Scientist: The target is a DUF86 domain-containing protein from Anaerovibrio, possibly just one domain of it, and the binder is a 90-residue helical minibinder.

Target sequence: MERLMQRVGLAQKAIGKLLELSCKKDYTEIERDALIQRFEFSYELIWKCAKDYLRVHDGIDSASPRRVIRDCREVGILDEQEVKLALQMSDDRNLTVHTYDEAFAEVLAGRISDYAVFLHTWLERIMEELCLR

Starting binder: MSKKVSIESFFFVPFDEFIENLIEFLEDDDRDDDDLLAAYELGLAYIKVARKADPKTLNKLLDDFERAENSDDIQAFRKKMLAFAKKLKQ

The two are predicted to dock like this:
Amino acid sequence: MERLMQRVGLAQKAIGKLLELSCKKDYTEIERDALIQRFEFSYELIWKCAKDYLRVHDGIDSASPRRVIRDCREVGILDEQEVKLALQMSDDRNLTVHTYDEAFAEVLAGRISDYAVFLHTWLERIMEELCLR
Amino acid sequence: MSKKVSIESFFFVPFDEFIENLIEFLEDDDRDDDDLLAAYELGLAYIKVARKADPKTLNKLLDDFERAENSDDIQAFRKKMLAFAKKLKQ
């Protein structure tokens, strides 16, 4: 419990920084790179918060982000539309590792605003469950 | 008065500054298990995002971290993380 609350606190700081930058309509190349880095960092912290939540409160030990997303559907944290968006987000995150070029970076930057709102919502629901919602 | 590198100093700094901060944090004998856990998690995530390590090496270290966390052997992982961070220093 205390470890999970610490992870949530770190994730809150990360998503706050992502949301601050994700509101812009146009990005310089430097701002775009920062936006993508903040997205990647928030993604890593928040899916790990969800993984740890599922382990502690539901006894579910999921090994991958995609499995964590599906298990969040099973336990009611995410609905079907949110799972679809989260799986798309996970696919884009994987592409940043393997096929990252300037054309993909521009496409991803256009999607990050929606991903940031989703990540924030996902973290808020985990927080609500921890306070015995 | 004890001078401590803040965990927040890991966010959004150039990699060279990040790695120096991580090393200083991990070398501080006053760090308790909660401090170390936070440093490990943020440090590993930042190294991954910054693409400063090959995936195979990073995945092995992530597995070691999960093992240490599950067995409550947090202090034992400190030497591994510090050695890894020092290898990444330019």
């Amino acid at each position: 419990m205390e470890r999970l609350m610490q992870r949530v606190g770190l994730a809150q700081k990360a998503i706050g920084k992502l949301l601050e930058l994700s509101c812009k309509k146009d990005y310089t190349e430097i701002e775009r790179d920062a936006l993508i880095q903040r997205f990647e960092f928030s993604y890593e912290l928040i899916w790990k918060c969800a993984k740890d939540y599922l382990r502690v409160h539901d006894g579910i030990d999921s090994a991958s982000p995609r499995r964590v997303i599906r298990d969040c559907r099973e336990v009611g944290i995410l609905d079907e539309q949110e799972v679809k968006l989260a799986l798309q987000m996970s696919d884009d995150r994987n592409l940043t590792v393997h096929t990252y070029d300037e054309a993909f970076a521009e496409v991803l930057a256009g999607r990050i605003s929606d991903y940031a709102v989703f990540l924030h919502t996902w973290l808020e629901r985990i927080m609500e469950e921890l306070c015995l919602r | 008065m004890s001078k401590k590198v803040s965990i927040e100093s890991f966010f959004f700094v150039p990699f060279d500054e990040f790695i120096e901060n991580l090393i200083e944090f991990l070398e501080d004998d006053d760090r308790d298990d909660d401090d170390l856990l936070a440093a490990y998690e943020l440090g590993l995530a930042y190294i991954k995002v910054a693409r400063k390590a090959d995936p195979k090496t990073l995945n092995k270290l992530l597995d070691d971290f999960e093992r240490a966390e599950n067995s409550d052997d947090i202090q034992a992982f400190r030497k591994k993380m510090l050695a890894f961070a020092k290898k990444l220093k330019q």

What is the site like?

Colleague: It is a helical face where the target's L10, F41 and L45 form a hydrophobic patch. Around it lie basic residues, including R3, R7, K13, K17 and R38, and the acidic E40 and E44. All structures and binding effects here are computed predictions, not laboratory measurements.

Scientist: Each round modifies the template, the best design so far. In helix 3, the binder's V49 rests against the target's Q37 and E40. What would you expect V49->F to do to binding?

Colleague: Probably weaken it greatly. No reliable complex is predicted, so we keep the template. A phenyl ring may be too bulky beside those polar side chains.

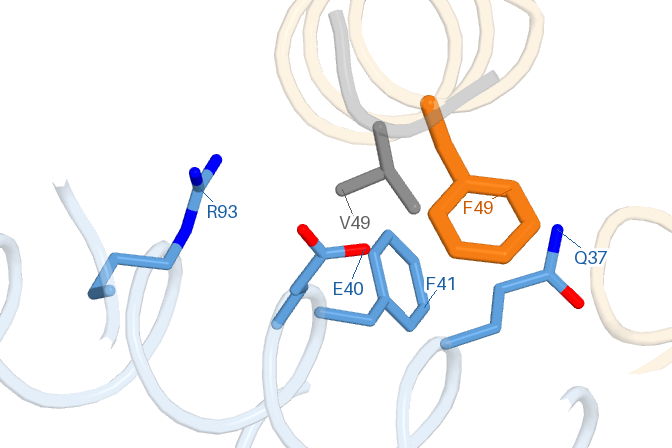
V49->F on the earlier pose near target Q37, E40 and F41, with the old side chain gray, the new one orange and target residues blue. The close-ups each come from a single predicted structure, whose polar contacts are dashed; the text counts only contacts that most of the models share.

Scientist: Next come F12->L, L37->I, A38->S and L42->M. On the target, F12 touches K17 and R38, L37 meets R3, A38 grazes R3, Q6 and L10, and L42 covers the hydrophobic patch. Does affinity improve?

Colleague: No, predicted affinity drops, and the binder's placement becomes uncertain. Reshaping several nonpolar contacts at once may spoil the fit, but no single substitution can be blamed.

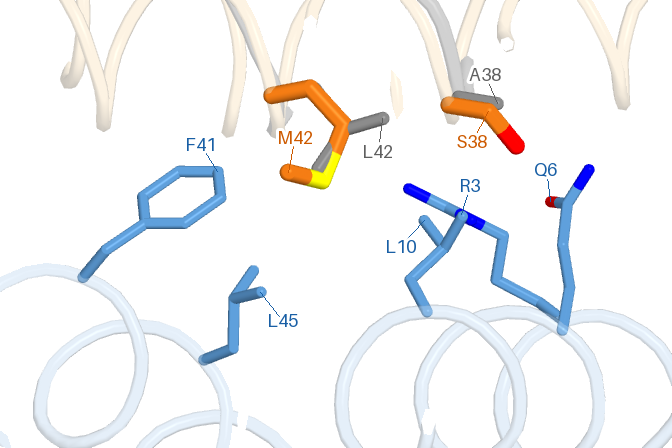
L42->M and A38->S on the earlier pose, near target Q6, L10, F41 and L45.

Scientist: In helix 1, E8 forms a salt bridge with the target's K13, and F12 lies against its K17 and R38. Up, down or flat: binding after E8->L and F12->V?

Colleague: Far down, with no convincing docking predicted. Leucine cannot pair with lysine's charge and valine offers less surface than phenylalanine, so either could contribute.

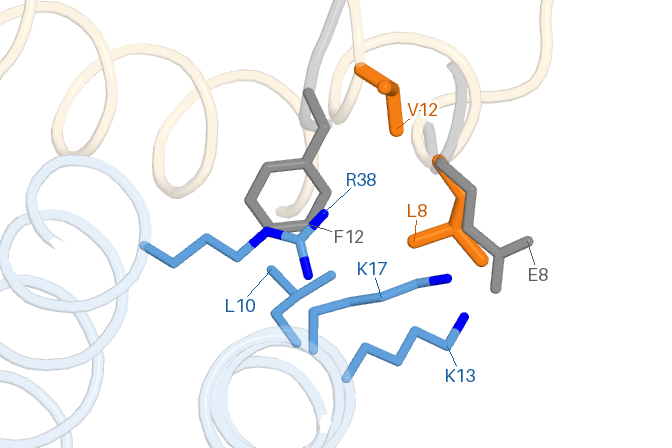
F12->V and E8->L on the earlier pose, near target K13, K17 and R38.

Scientist: The binder's E41 makes salt bridges with the target's R3 and R7. What do you expect from E41->F together with F12->L, again beside target K17 and R38?

Colleague: Much weaker predicted binding, without a dependable pose. Removing an acid from between arginines is a plausible cause, although F12->L may share the blame.

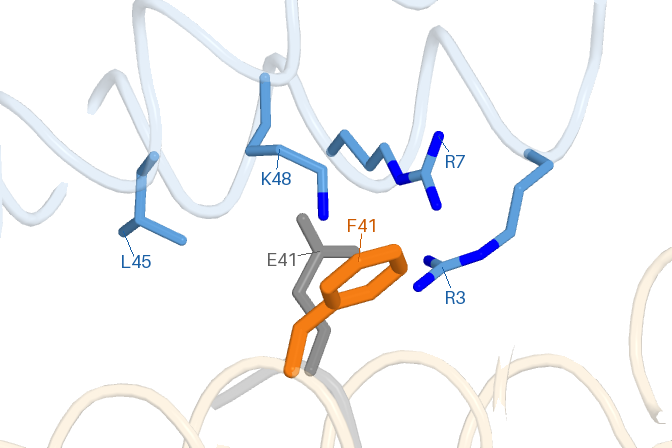
E41->F on the earlier pose, near target R3, R7 and L45.

Scientist: Take V49->T, beside the target's Q37 and E40, with L62->E in helix 4, where the leucine has no lasting target contact. Does affinity improve?

Colleague: Yes, predicted affinity improves, and both enter the template. T49 stays against the target's E40, E62 remains off the interface, and the binder's F11 gains target A14. Threonine is about valine's size, and its hydroxyl may suit these polar surroundings, though E62 could help indirectly.

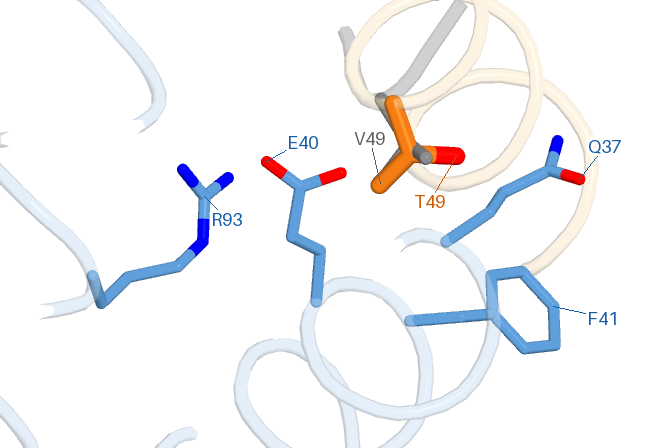
V49->T beside target Q37, E40 and F41.

Scientist: Now A45->E, Y46->M, R51->M and E66->M. A45 and Y46 touch the target's F41. R51 pairs with target E40 and hydrogen-bonds to the T96 backbone, while E66 pairs with target K51. Up, down or flat?

Colleague: Sharply down in the prediction, with no trustworthy complex. The set removes salt bridges and puts an acid by the hydrophobic patch, any of which might hurt.

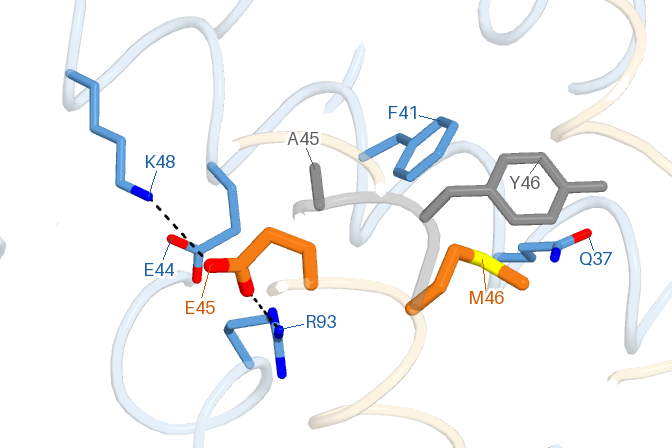
A45->E and Y46->M near target F41, E44 and K48.

Scientist: What would A45->V do alone, given that the alanine touches the target's F41?

Colleague: Probably nothing to binding, so the template stands. Valine reaches the target's E44 and L45 as well as F41. There seems to be room for it, but extra contact brings no predicted gain.

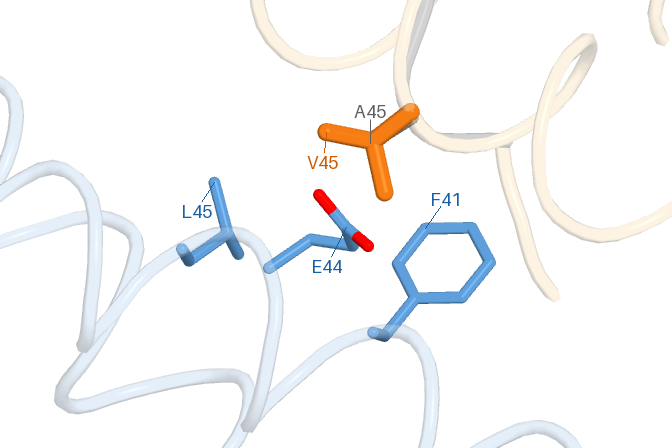
A45->V beside target F41, E44 and L45.

Scientist: Consider E8->L, F11->K, F12->L and R51->Q. On the target, E8 pairs with K13, F11 touches K13, A14 and F41, F12 touches K17, R38 and F41, and R51 holds E40 and T96. Does affinity improve?

Colleague: No, predicted affinity falls steeply and no pose is credible. Helix 1 loses its rings and turns more positive opposite the target's lysines, a likely mismatch, though the effects cannot be separated.

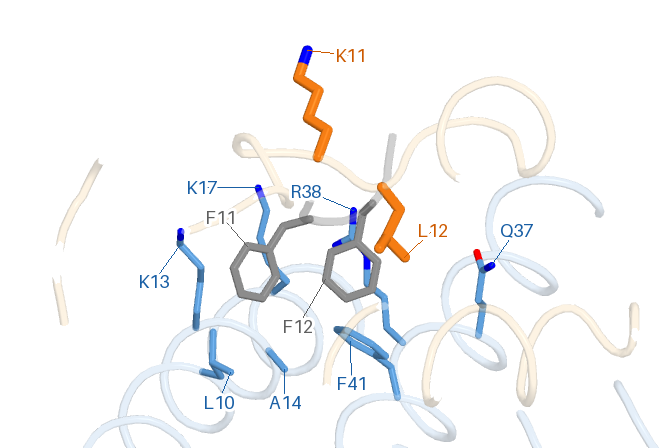
F12->L and F11->K near target K13, A14, K17, R38 and F41.

Scientist: Then F11->L and F12->Y, at those same contacts, plus L37->D and K48->E. L37 leans on the target's R3, and the binder's K48 pairs with target E44, close to R93. Which way does binding go?

Colleague: Far down, with no secure placement predicted. Reversing the charge at 48 would set acid against acid, and leucine at 11 may cover less of the target. Both remain guesses within this group.

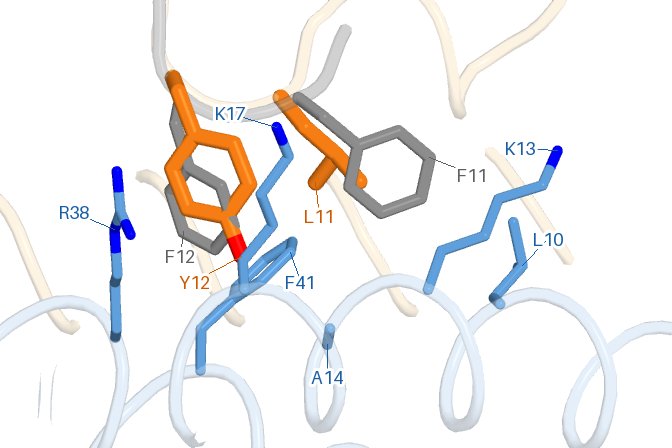
F12->Y and F11->L near target K13, K17, R38 and F41.

Scientist: What do you expect from K48->Q and T49->V? The lysine bridges to the target's E44, and the threonine touches its E40.

Colleague: They probably weaken binding. Q48 still touches target E44 and hydrogen-bonds to the target's own K48, but the salt bridge is gone. V49 meets target E40 and F41, while the binder's E69 loses target R7. Lost charge pairing may explain it, as might losing the threonine hydroxyl.

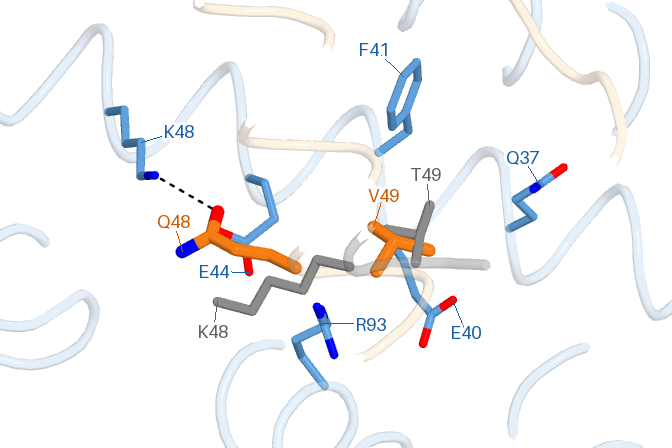
T49->V and K48->Q near target E40, F41, E44 and K48.

Scientist: Does affinity improve with A45->N and E69->Y? A45 touches the target's F41, and E69, in helix 4, pairs with its R3 and R7.

Colleague: No, predicted affinity is steady, and neither is kept. N45 still touches target F41. Y69 lies against target R3, R7 and D52, hydrogen-bonding to D52 and through a backbone contact with R3, while the binder's E66 picks up R7. These contacts may offset the lost salt bridges.

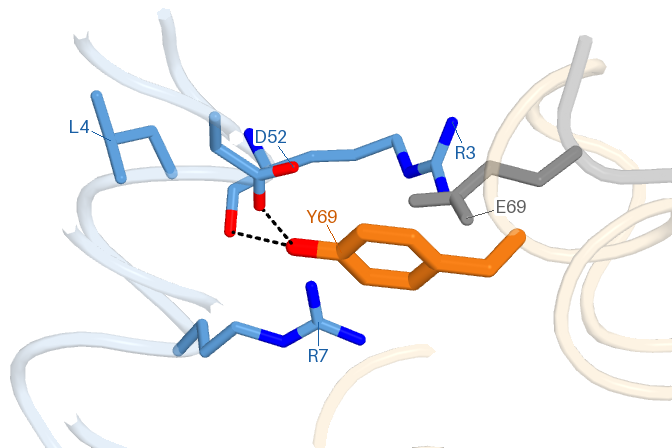
E69->Y among target R3, R7 and D52.

Scientist: Up, down or flat after L42->Q and E69->D? L42 covers the target's L10, F41 and L45, and E69 pairs with its R3 and R7.

Colleague: Far down, and the predicted docking is unreliable. I suspect the polar amide on the hydrophobic patch, since position 69 appears to tolerate tyrosine. Still, aspartate's shorter reach could matter.

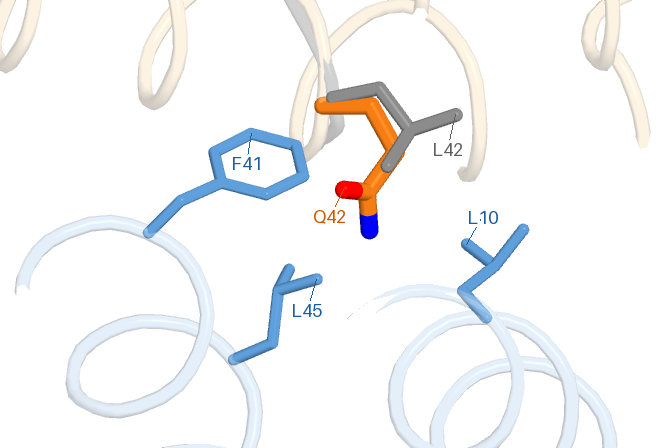
L42->Q on the earlier pose, facing target L10, F41 and L45.

Scientist: What would F12->D and D34->S do? F12 touches the target's K17, R38 and F41. D34 makes a backbone hydrogen bond with target Q6 and sits near the acidic E2.

Colleague: Probably strengthen binding, so both join the template. D12 forms a salt bridge with target R38, touches A34 and makes a backbone hydrogen bond with Q37. S34 rests against target Q6. An acid plausibly suits that basic edge, and serine may relieve repulsion from E2, but the credit cannot be divided.

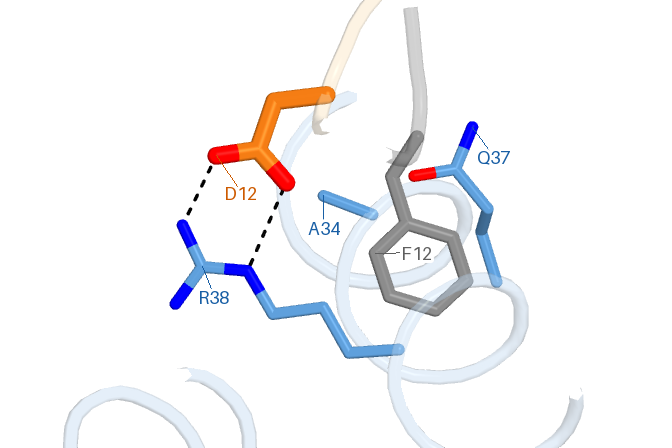
F12->D near target A34, Q37 and R38, with the old binder laid onto the new pose.

Scientist: Next are E8->Q, F10->L, L42->I and I74->R. On the target, E8 now pairs with K13 and K17, F10 brushes Q37 and F41, L42 touches F41, and I74 just reaches R3. Does affinity improve?

Colleague: No, predicted affinity drops and the binder shifts. Q8 touches target K13 without a salt bridge, and I42 covers the whole hydrophobic patch. The binder's L10 and R74 make no persistent contact. Neutralizing position 8 may cost more than the added packing returns.

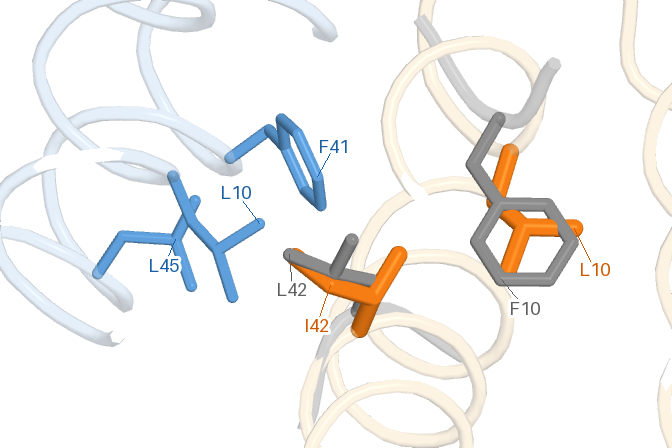
L42->I and F10->L near target L10, F41 and L45, with the old binder laid onto the new pose.

Scientist: S34 touches the target's Q6, and the loop residue R51 now lies against its Y100. Up, down or flat with S34->H and R51->E?

Colleague: Down, by prediction. H34 still touches target Q6, while E51 meets target V97 and hydrogen-bonds to H98. Those contacts don't explain the decline.

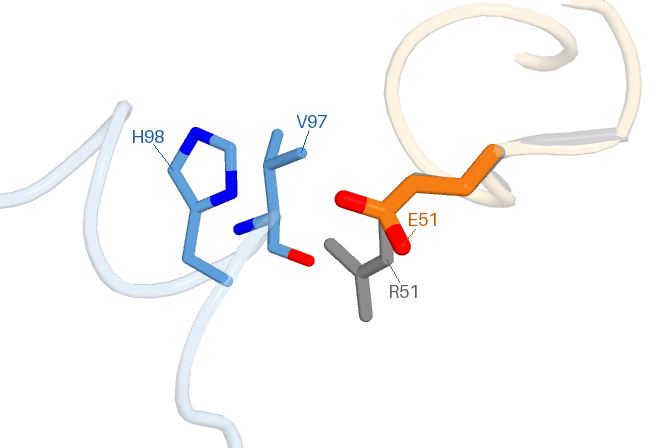
R51->E near target V97 and H98, with the old binder laid onto the new pose.

Scientist: L37 currently lies against the target's Q6 and R7. What do you expect from L37->F alone?

Colleague: Stronger predicted binding, and it goes into the template. F37 spans target R3, Q6 and R7, and the binder's D12 gains a salt bridge with target K17 as E8 loses its own. A flat ring probably fits well along those long side chains, and aromatics often interact favorably with arginine.

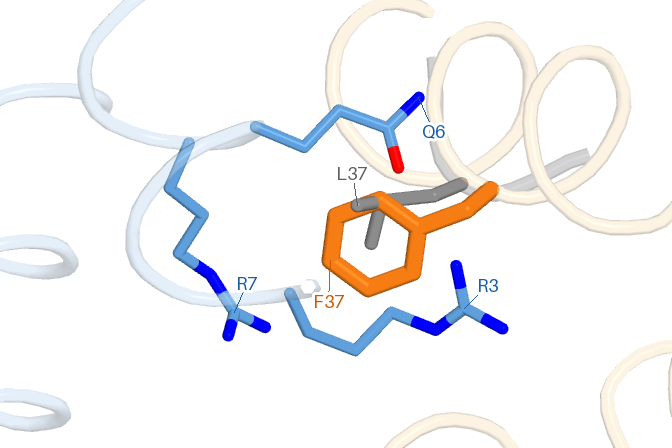
L37->F against target R3, Q6 and R7, with the old binder laid onto the new pose.

Scientist: Does affinity improve with E41->D and K48->L? E41 pairs with the target's R7 and lies against L10 and L45, while the binder's K48 pairs with target E44.

Colleague: No, predicted affinity drops heavily. D41 keeps the salt bridge but loses the packing, and L48 gives up target E44, only skimming R93. Glutamate's extra length and lysine's charge may both matter.

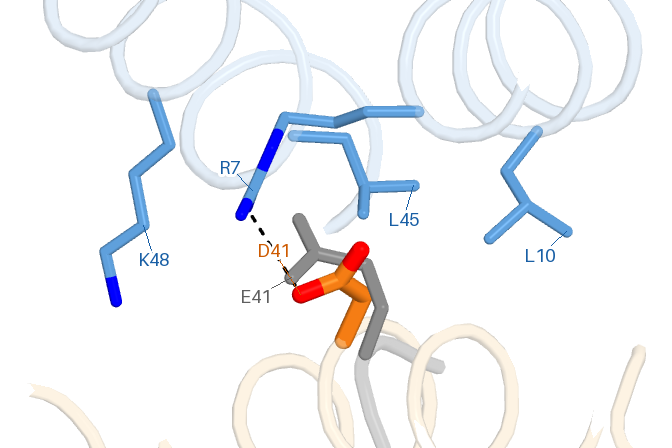
E41->D near target R7, L10 and L45.

Scientist: Now E8->D, N21->F, D35->E and I74->V. E8 pairs with the target's K13 and I74 touches its R3, while N21 and D35 have no regular partner there. Up, down or flat?

Colleague: Up in the prediction, and all four are carried forward. D8 keeps the salt bridge, V74 scarcely reaches target R3, and F21 and E35 stay off the interface. The binder's F11 gains target L10 and its F15 gains Q37 and R38, though D12 loses R38. Helix 1 may seat better, but no substitution is isolated.

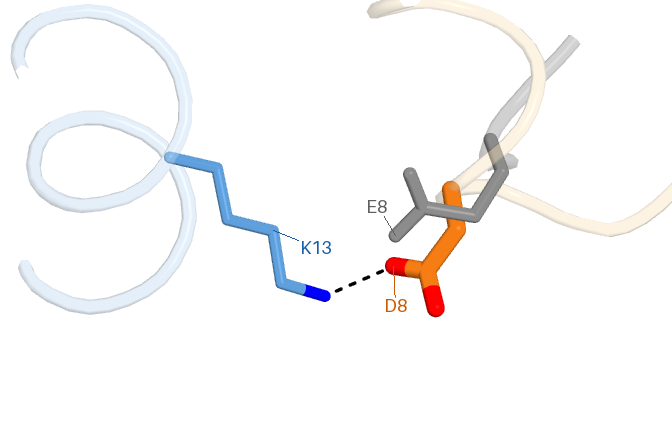
E8->D beside target K13.

Scientist: What would D8->F do, replacing the acid that pairs with the target's K13?

Colleague: Probably weaken binding greatly, so D8 stays. The ring touches target L10 and K13, but the salt bridge disappears, and the binder's F11 and F15 lose the contacts they just gained. The charge pair seems worth more than added nonpolar surface.

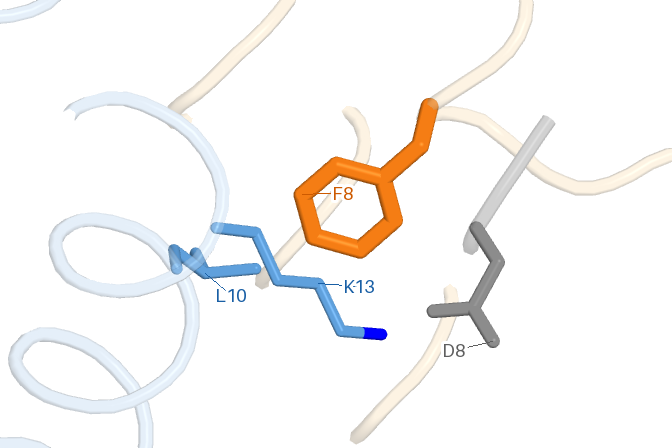
D8->F beside target L10 and K13.

Scientist: Which design comes out best overall?

Colleague: The template carrying E8->D, F12->D, N21->F, D34->S, D35->E, L37->F, V49->T, L62->E and I74->V. It is predicted to bind far better than the starting design, with a confidently modelled interface.

Final binder: MSKKVSIDSFFDVPFDEFIEFLIEFLEDDDRDDSELFAAYELGLAYIKTARKADPKTLNKLEDDFERAENSDDVQAFRKKMLAFAKKLKQ

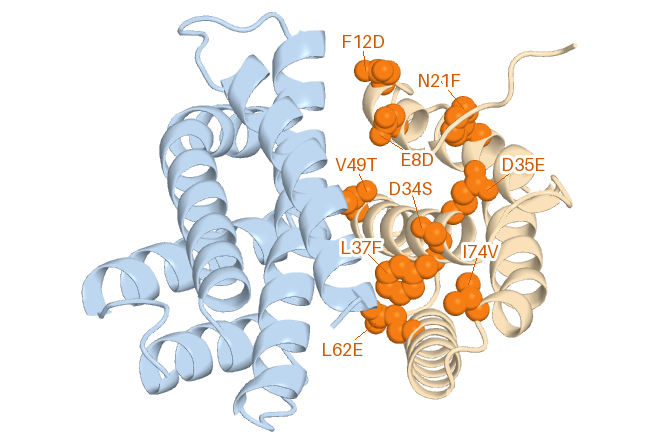
The final complex, with the target pale blue, the binder pale orange and side chains that differ from the start as orange spheres.

Scientist: So what does this target want from a binder?

Colleague: The predictions favor a nonpolar center ringed by matching charges. The binder's F11 and L42 cover the target's hydrophobic patch, helped by F15, F18, A38, A45 and Y46. An aromatic at 37 suits target R3, Q6 and R7, a gain shown by a lone substitution.

Around that center, they favor acids at 8 and 12 facing target K13 and K17, a full-length glutamate at 41 for R7, and lysine at 48 for E44. Small polar residues fit at 34 and 49. The binder's E66, E69 and D72 add salt bridges to the target's basic rim, although 69, like 45, shows some tolerance.

The clearest things to avoid are phenylalanine at 8 or 49, each predicted to be very costly alone. Evidence from combined substitutions also argues, less firmly, against replacing F11, making 42 polar, shortening E41 or removing the positive charge at 48.